# Reading a minibinder interface on the Obg OCT domain

A tryptophan on a helix marks this site on the OCT domain of the GTPase Obg from *Mesomycoplasma hyopneumoniae*. The site also takes in aliphatic and charged helical residues, an aromatic-rich strand and the asparagine that ends the chain.

Target: IEFNLKAPFLIKSRNNGFFEITGELIQKIIQKIPLNSQENILRFNAKVKKIGLWDELIKKGIKPGDLVRIYEFEFHWN

Starting 93-residue minibinder: MSIQEKIIKLALEVLRELDRPNVKIKEIISPERKLKDAITLLLRTEKGDTVLVALADDDDDPNKFYLTVIYIEKNGKIYISVRKVSKDAVLGQ

All structures and effects on binding here are computed, not measured, and reflect how a structure prediction model judges the interface. Each variant is built on and compared with the reference, the best design so far. Substitutions are always in the binder, and target residues are labelled as such.

## 1. Position 52

What follows from histidine in place of Leu52, on strand 4?

Prediction: The modelled interaction gets far weaker, and the starting design remains the reference. Leu52 rests against target Gln38, Ile41 and Leu42, whereas the histidine variant cannot be placed reliably on the target. A polar ring probably suits this largely nonpolar patch poorly.

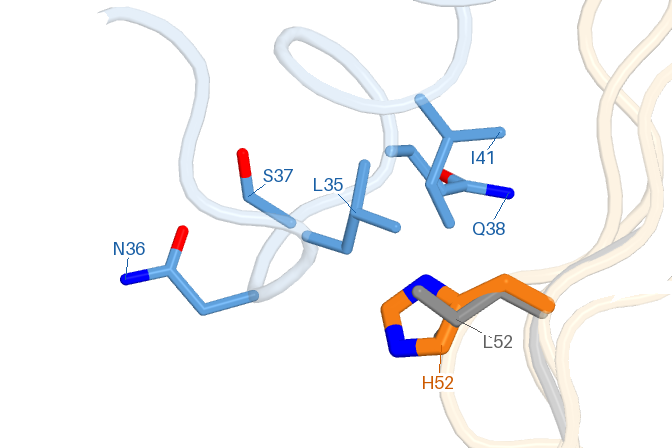
Histidine (orange) in place of Leu52 (gray), with the old binder laid onto the new pose, near target residues including Gln38 and Ile41 (blue). In every panel, a dashed line is a polar contact in that particular model; a bond that most other predictions lack is treated as absent in the text.

## 2. Position 82

How does alanine in place of Val82, on strand 6, fare?

Prediction: Predicted affinity is slightly higher, and this variant becomes the reference. Both side chains touch target Trp54 and Trp77, so the smaller one may simply fit more comfortably beside those bulky rings.

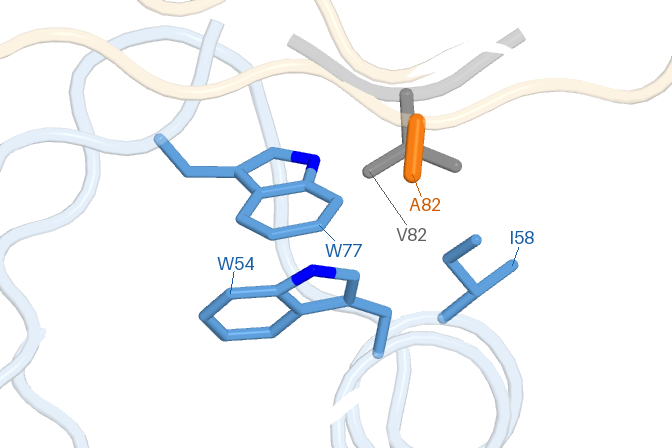
Alanine in place of Val82, with target Trp54, Ile58 and Trp77.

## 3. Position 18

What does glycine in place of Leu18, in a loop, do?

Prediction: The modelled interaction gets stronger, and Gly18 is carried forward. Leucine lies against target Asn78, while glycine only grazes it and target Pro64. However, binder Val14 and Asp19 gain backbone hydrogen bonds with that asparagine, suggesting that glycine lets the loop settle around the target's end.

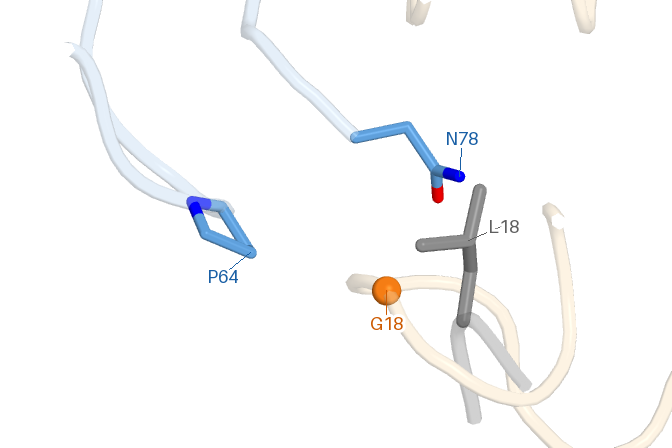
Glycine in place of Leu18, with target Pro64 and Asn78.

## 4. Position 82

What happens with leucine in place of Ala82, on strand 6?

Prediction: Predicted affinity is far lower, so alanine stays. In the reference, alanine touches only target Trp54. Leucine also reaches target Trp77, but binder Val14 and Arg20 lose backbone hydrogen bonds with target Asn78. Given alanine's edge over valine, space here seems limited.

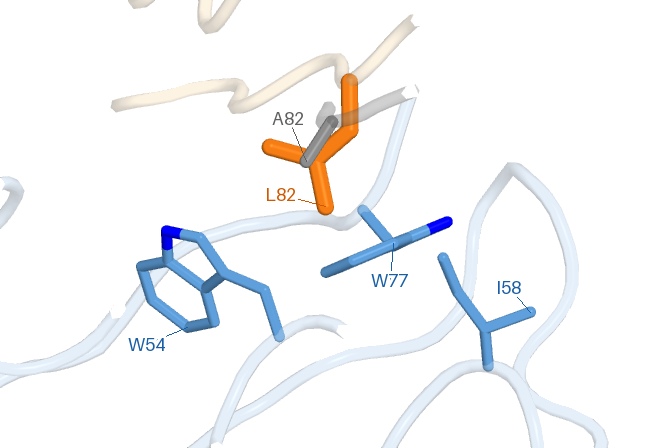
Leucine in place of Ala82, with target Trp54, Ile58 and Trp77.

## 5. Position 18

How does the loop respond to serine in place of Gly18?

Prediction: The modelled interaction gets weaker, and glycine is kept. Serine hydrogen-bonds to the backbone of target Asn78, but binder Val14 and Asp19 lose their bonds to that residue. Like leucine, it may obstruct the loop shape that glycine permits.

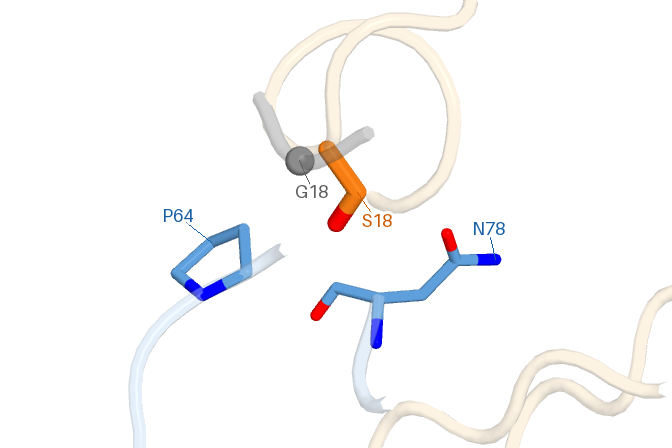
Serine in place of Gly18, with target Pro64 and Asn78.

## 6. Position 50

What comes of lysine in place of Thr50, on strand 4?

Prediction: Predicted affinity is about the same, and the reference stands. Threonine only brushes target Gln38, while the longer lysine lies against it, a contact that apparently adds little.

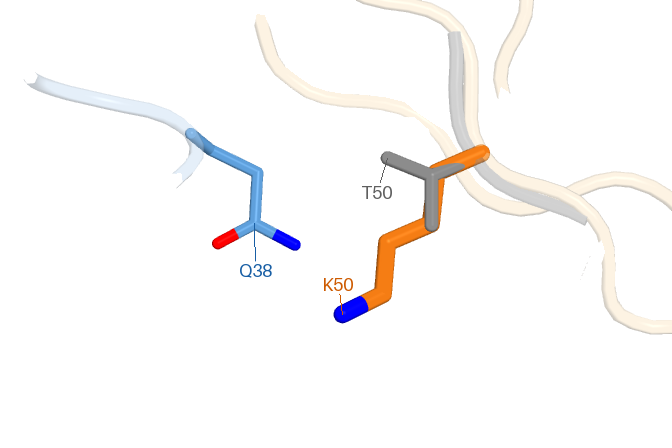
Lysine in place of Thr50, with target Gln38.

## 7. Position 37

What is the effect of glutamine in place of Asp37, in a loop?

Prediction: The modelled interaction is essentially unchanged, and Asp37 stays. Aspartate forms a salt bridge with target Lys50, whereas glutamine finds no lasting partner. The bridge seems dispensable, perhaps because water competes for both charges.

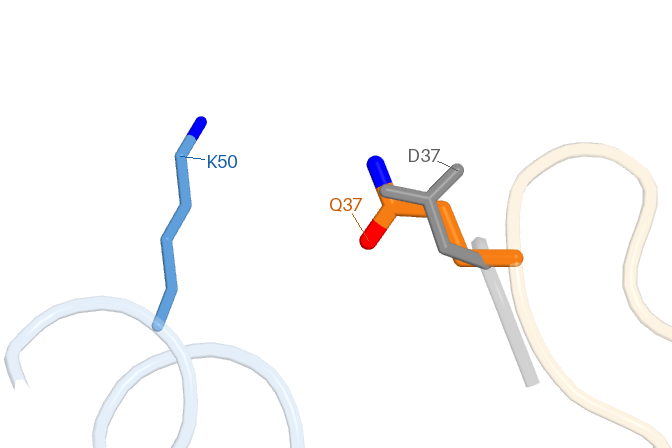
Glutamine in place of Asp37, with target Lys50.

## 8. Position 70

How does aspartate in place of Ile70, on strand 5, fare?

Prediction: Predicted affinity is much lower, so isoleucine is retained. It packs against target Ile41 and Asn45. Aspartate still touches the former and hydrogen-bonds to the latter, but that bond probably cannot repay the cost of burying a charge beside a hydrophobic residue.

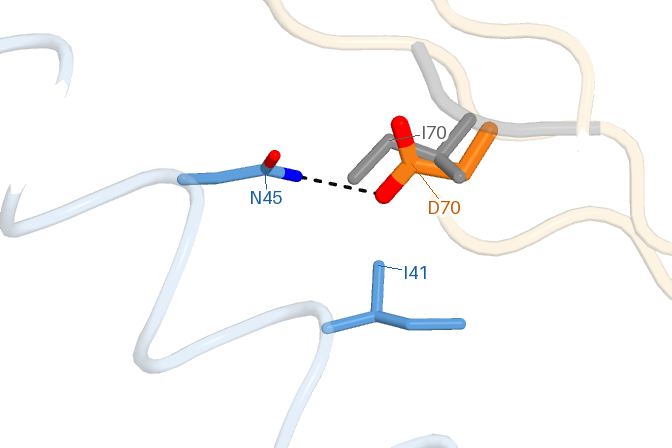
Aspartate in place of Ile70, with target Ile41 and Asn45.

## 9. Position 59

What does tryptophan in place of Asp59, in a loop, do?

Prediction: The modelled interaction gets weaker, and the reference holds. Aspartate's salt bridge with target Lys49 disappears, as does the backbone hydrogen bond from binder Asp57 to that lysine. Tryptophan merely skims target Lys50, apparently a poor exchange for those polar contacts.

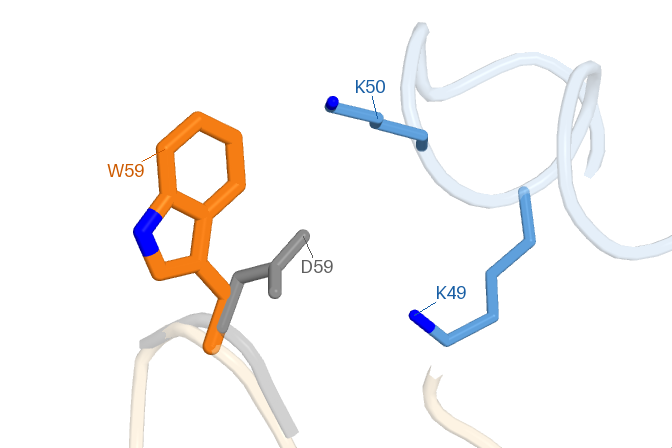
Tryptophan in place of Asp59, with target Lys49 and Lys50.

## 10. Positions 19, 59 and 66

What follows from leucine in place of Asp19 and asparagine in place of Asp59, both in loops, with methionine in place of Tyr66 on strand 5?

Prediction: Predicted affinity is higher, and all three substitutions enter the reference. Leu19 gives up aspartate's backbone hydrogen bond with target Asn78 but still touches that residue and adds target Pro64. Asn59 trades the salt bridge for hydrogen bonds to target Lys49 and Asp55. Met66 keeps tyrosine's contact with target Lys49 while losing those with target Trp54 and Asp55. Nonpolar packing and less negative charge near the target aspartate may help, but no single substitution can be credited.

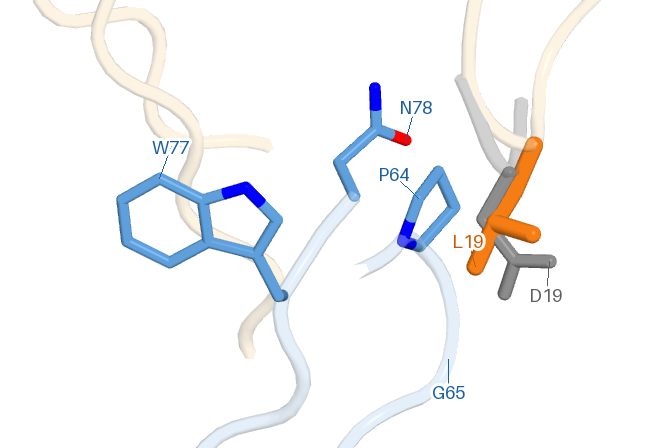
Leucine in place of Asp19, with target Pro64, Gly65, Trp77 and Asn78.

## 11. Positions 19, 36 and 80

What happens with phenylalanine in place of Leu19 and glutamate in place of Lys36, both in loops, plus methionine in place of Ile80 on strand 6?

Prediction: The modelled interaction holds about level, and none is adopted. Phe19 keeps target Pro64 and exchanges target Asn78 for Gly65. Glu36 forms salt bridges with target Arg43 and Lys47. Met80 preserves isoleucine's backbone bonds and its packing on target Trp54 and Phe75, adding target Phe44 and Phe73. Losses elsewhere, including the salt bridge from binder Arg33 to target Glu39, may offset these gains.

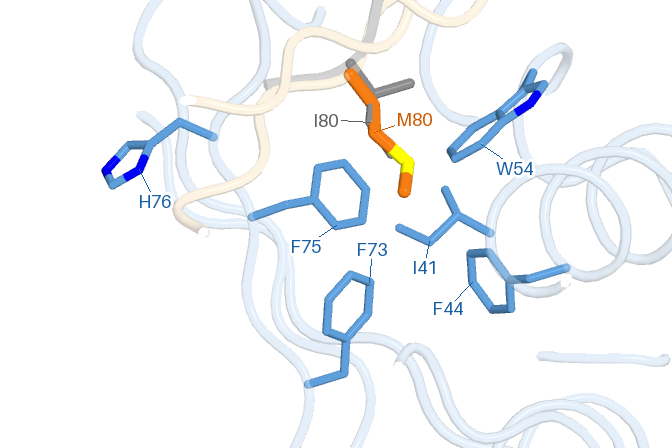
Methionine in place of Ile80, with target residues including Phe44, Trp54, Phe73 and Phe75.

## 12. Position 36

What does glutamate in place of Lys36 do on its own?

Prediction: Predicted affinity hardly moves, so lysine stays. Glutamate replaces a like-charge pairing near target Lys47 with salt bridges to target Arg43 and Lys47. Binder Arg33 again loses its bridge to target Glu39, possibly cancelling the benefit.

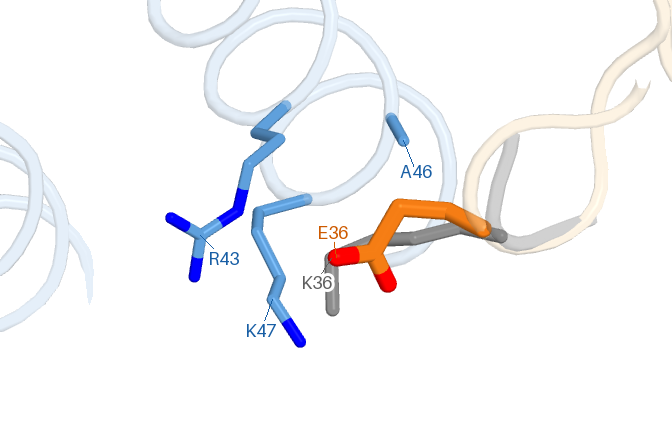
Glutamate in place of Lys36, with target Arg43, Ala46 and Lys47.

## 13. Position 20

How does phenylalanine in place of Arg20, in a loop, fare?

Prediction: The modelled interaction is about as strong as before, leaving the reference as it is. Arginine scarcely reaches target Asn78, while the ring rests against it. Binder Leu19 and Ser81 gain hydrogen bonds there too, but lost contacts with target Glu39 and Arg43 may balance this.

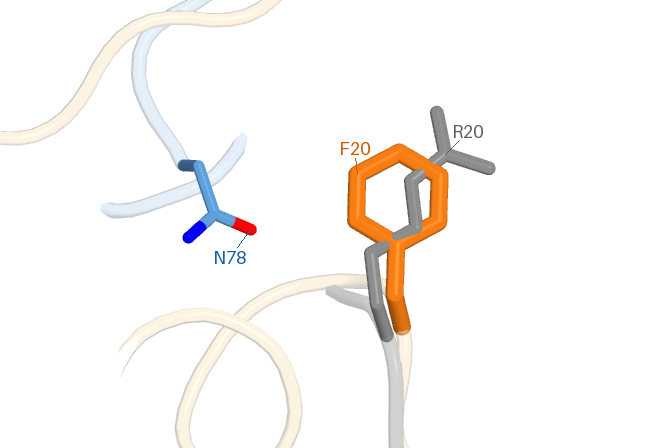
Phenylalanine in place of Arg20, with target Asn78.

## 14. Positions 18, 29 and 35

What comes of serine in place of Gly18 in the loop, glutamate in place of Ile29 on strand 1, and isoleucine in place of Leu35 on strand 2?

Prediction: Predicted affinity is probably lower, and none is kept. Ser18 again bonds to the backbone of target Asn78. Neither residue at position 29 makes stable target contact, and both at position 35 touch target Leu42 and Arg43. Serine is a plausible cause given variant 5, though this combination cannot isolate it.

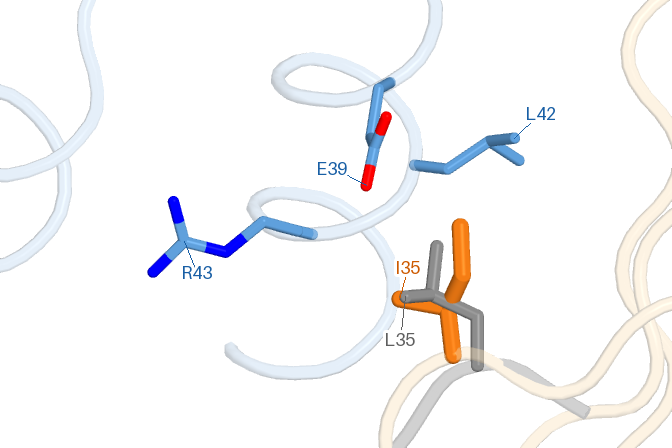
Isoleucine in place of Leu35, with target Glu39, Leu42 and Arg43.

## 15. Positions 19, 72 and 78

What is the effect of asparagine in place of Leu19 in the loop, leucine in place of Ile72 on strand 5, and leucine in place of Ile78 on strand 6?

Prediction: Predicted affinity is similar, so the reference remains. Asn19 keeps contact with target Pro64 but loses target Asn78. Leu72 makes fuller contact with target Ile41, and Leu78 shifts from target Phe75 to that isoleucine while retaining target Phe73 and its backbone pairing. Both strand substitutions preserve hydrophobic character, which may explain the tolerance.

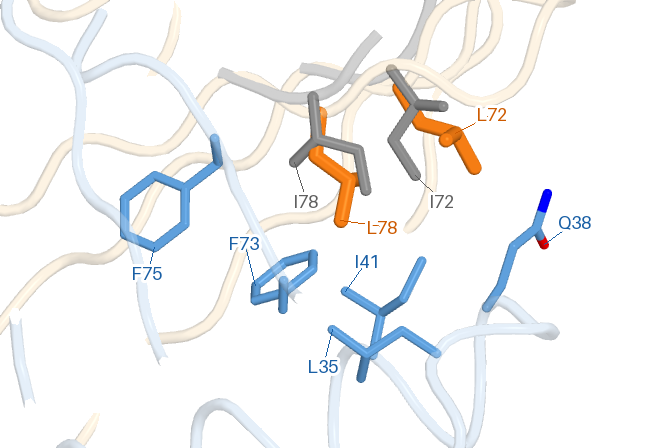
Leucines in place of Ile72 and Ile78, with target residues including Ile41, Phe73 and Phe75.

## 16. Position 15

What happens with asparagine in place of Leu15, on helix 1?

Prediction: The modelled interaction gets weaker, and leucine stays. Asparagine turns a marginal contact with target Asn78 into a hydrogen bond, but binder Leu19 stops packing on that residue and binder Leu42 loses target Gln38. Asparagine also favors helices less than leucine does, which may contribute.

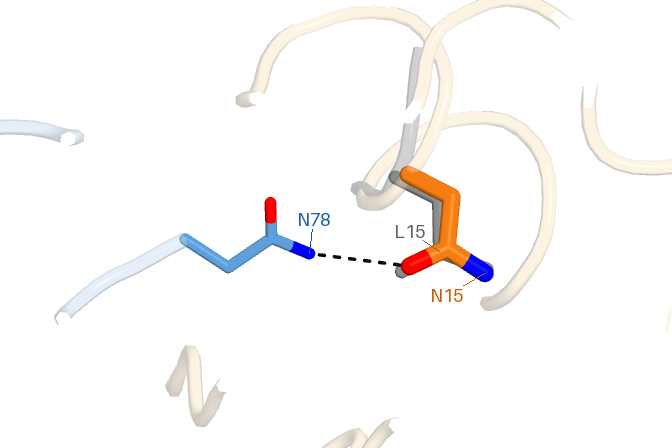
Asparagine in place of Leu15, with target Asn78.

## The resulting design

Variant 10 is the best overall, with a confidently modelled interface and far higher predicted affinity than the start. It carries Gly18, Leu19, Asn59, Met66 and Ala82.

Final sequence: MSIQEKIIKLALEVLREGLRPNVKIKEIISPERKLKDAITLLLRTEKGDTVLVALADDNDDPNKFMLTVIYIEKNGKIYISARKVSKDAVLGQ

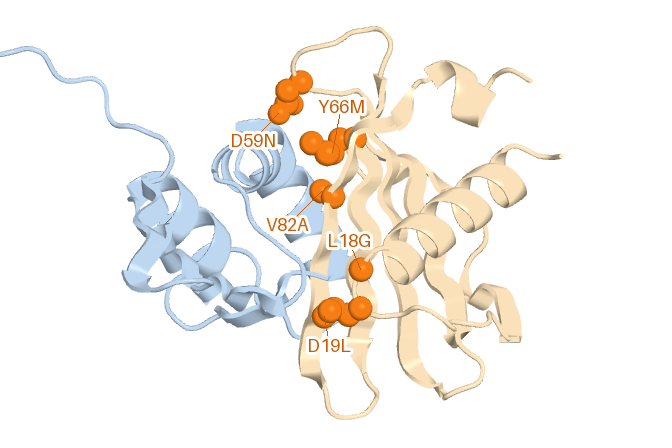
The final complex, with the target pale blue, the binder pale orange and side chains that differ from the start as orange spheres.

## What this target wants from a binder

The predictions favor hydrophobic side chains at binder positions 52 and 70, against the helical patch around target Ile41. On strand 6, positions 78 and 80 pair through their backbones with target His76, and their nonpolar side chains cover the target's aromatic rings.

Small residues are favored at two places: alanine at 82, beside the target tryptophans, and glycine at 18, near target Asn78. Position 59 appears to suit a compact polar residue that can bond to target Lys49, although Asn59 is supported only together with Leu19 and Met66.

The predictions argue against histidine at 52, aspartate at 70, bulk at 82 or 59, leucine or serine at 18, and asparagine at 15. Adding or removing salt bridges at 36 and 37 makes little computed difference, and a new hydrogen bond alone is no sign of higher predicted affinity.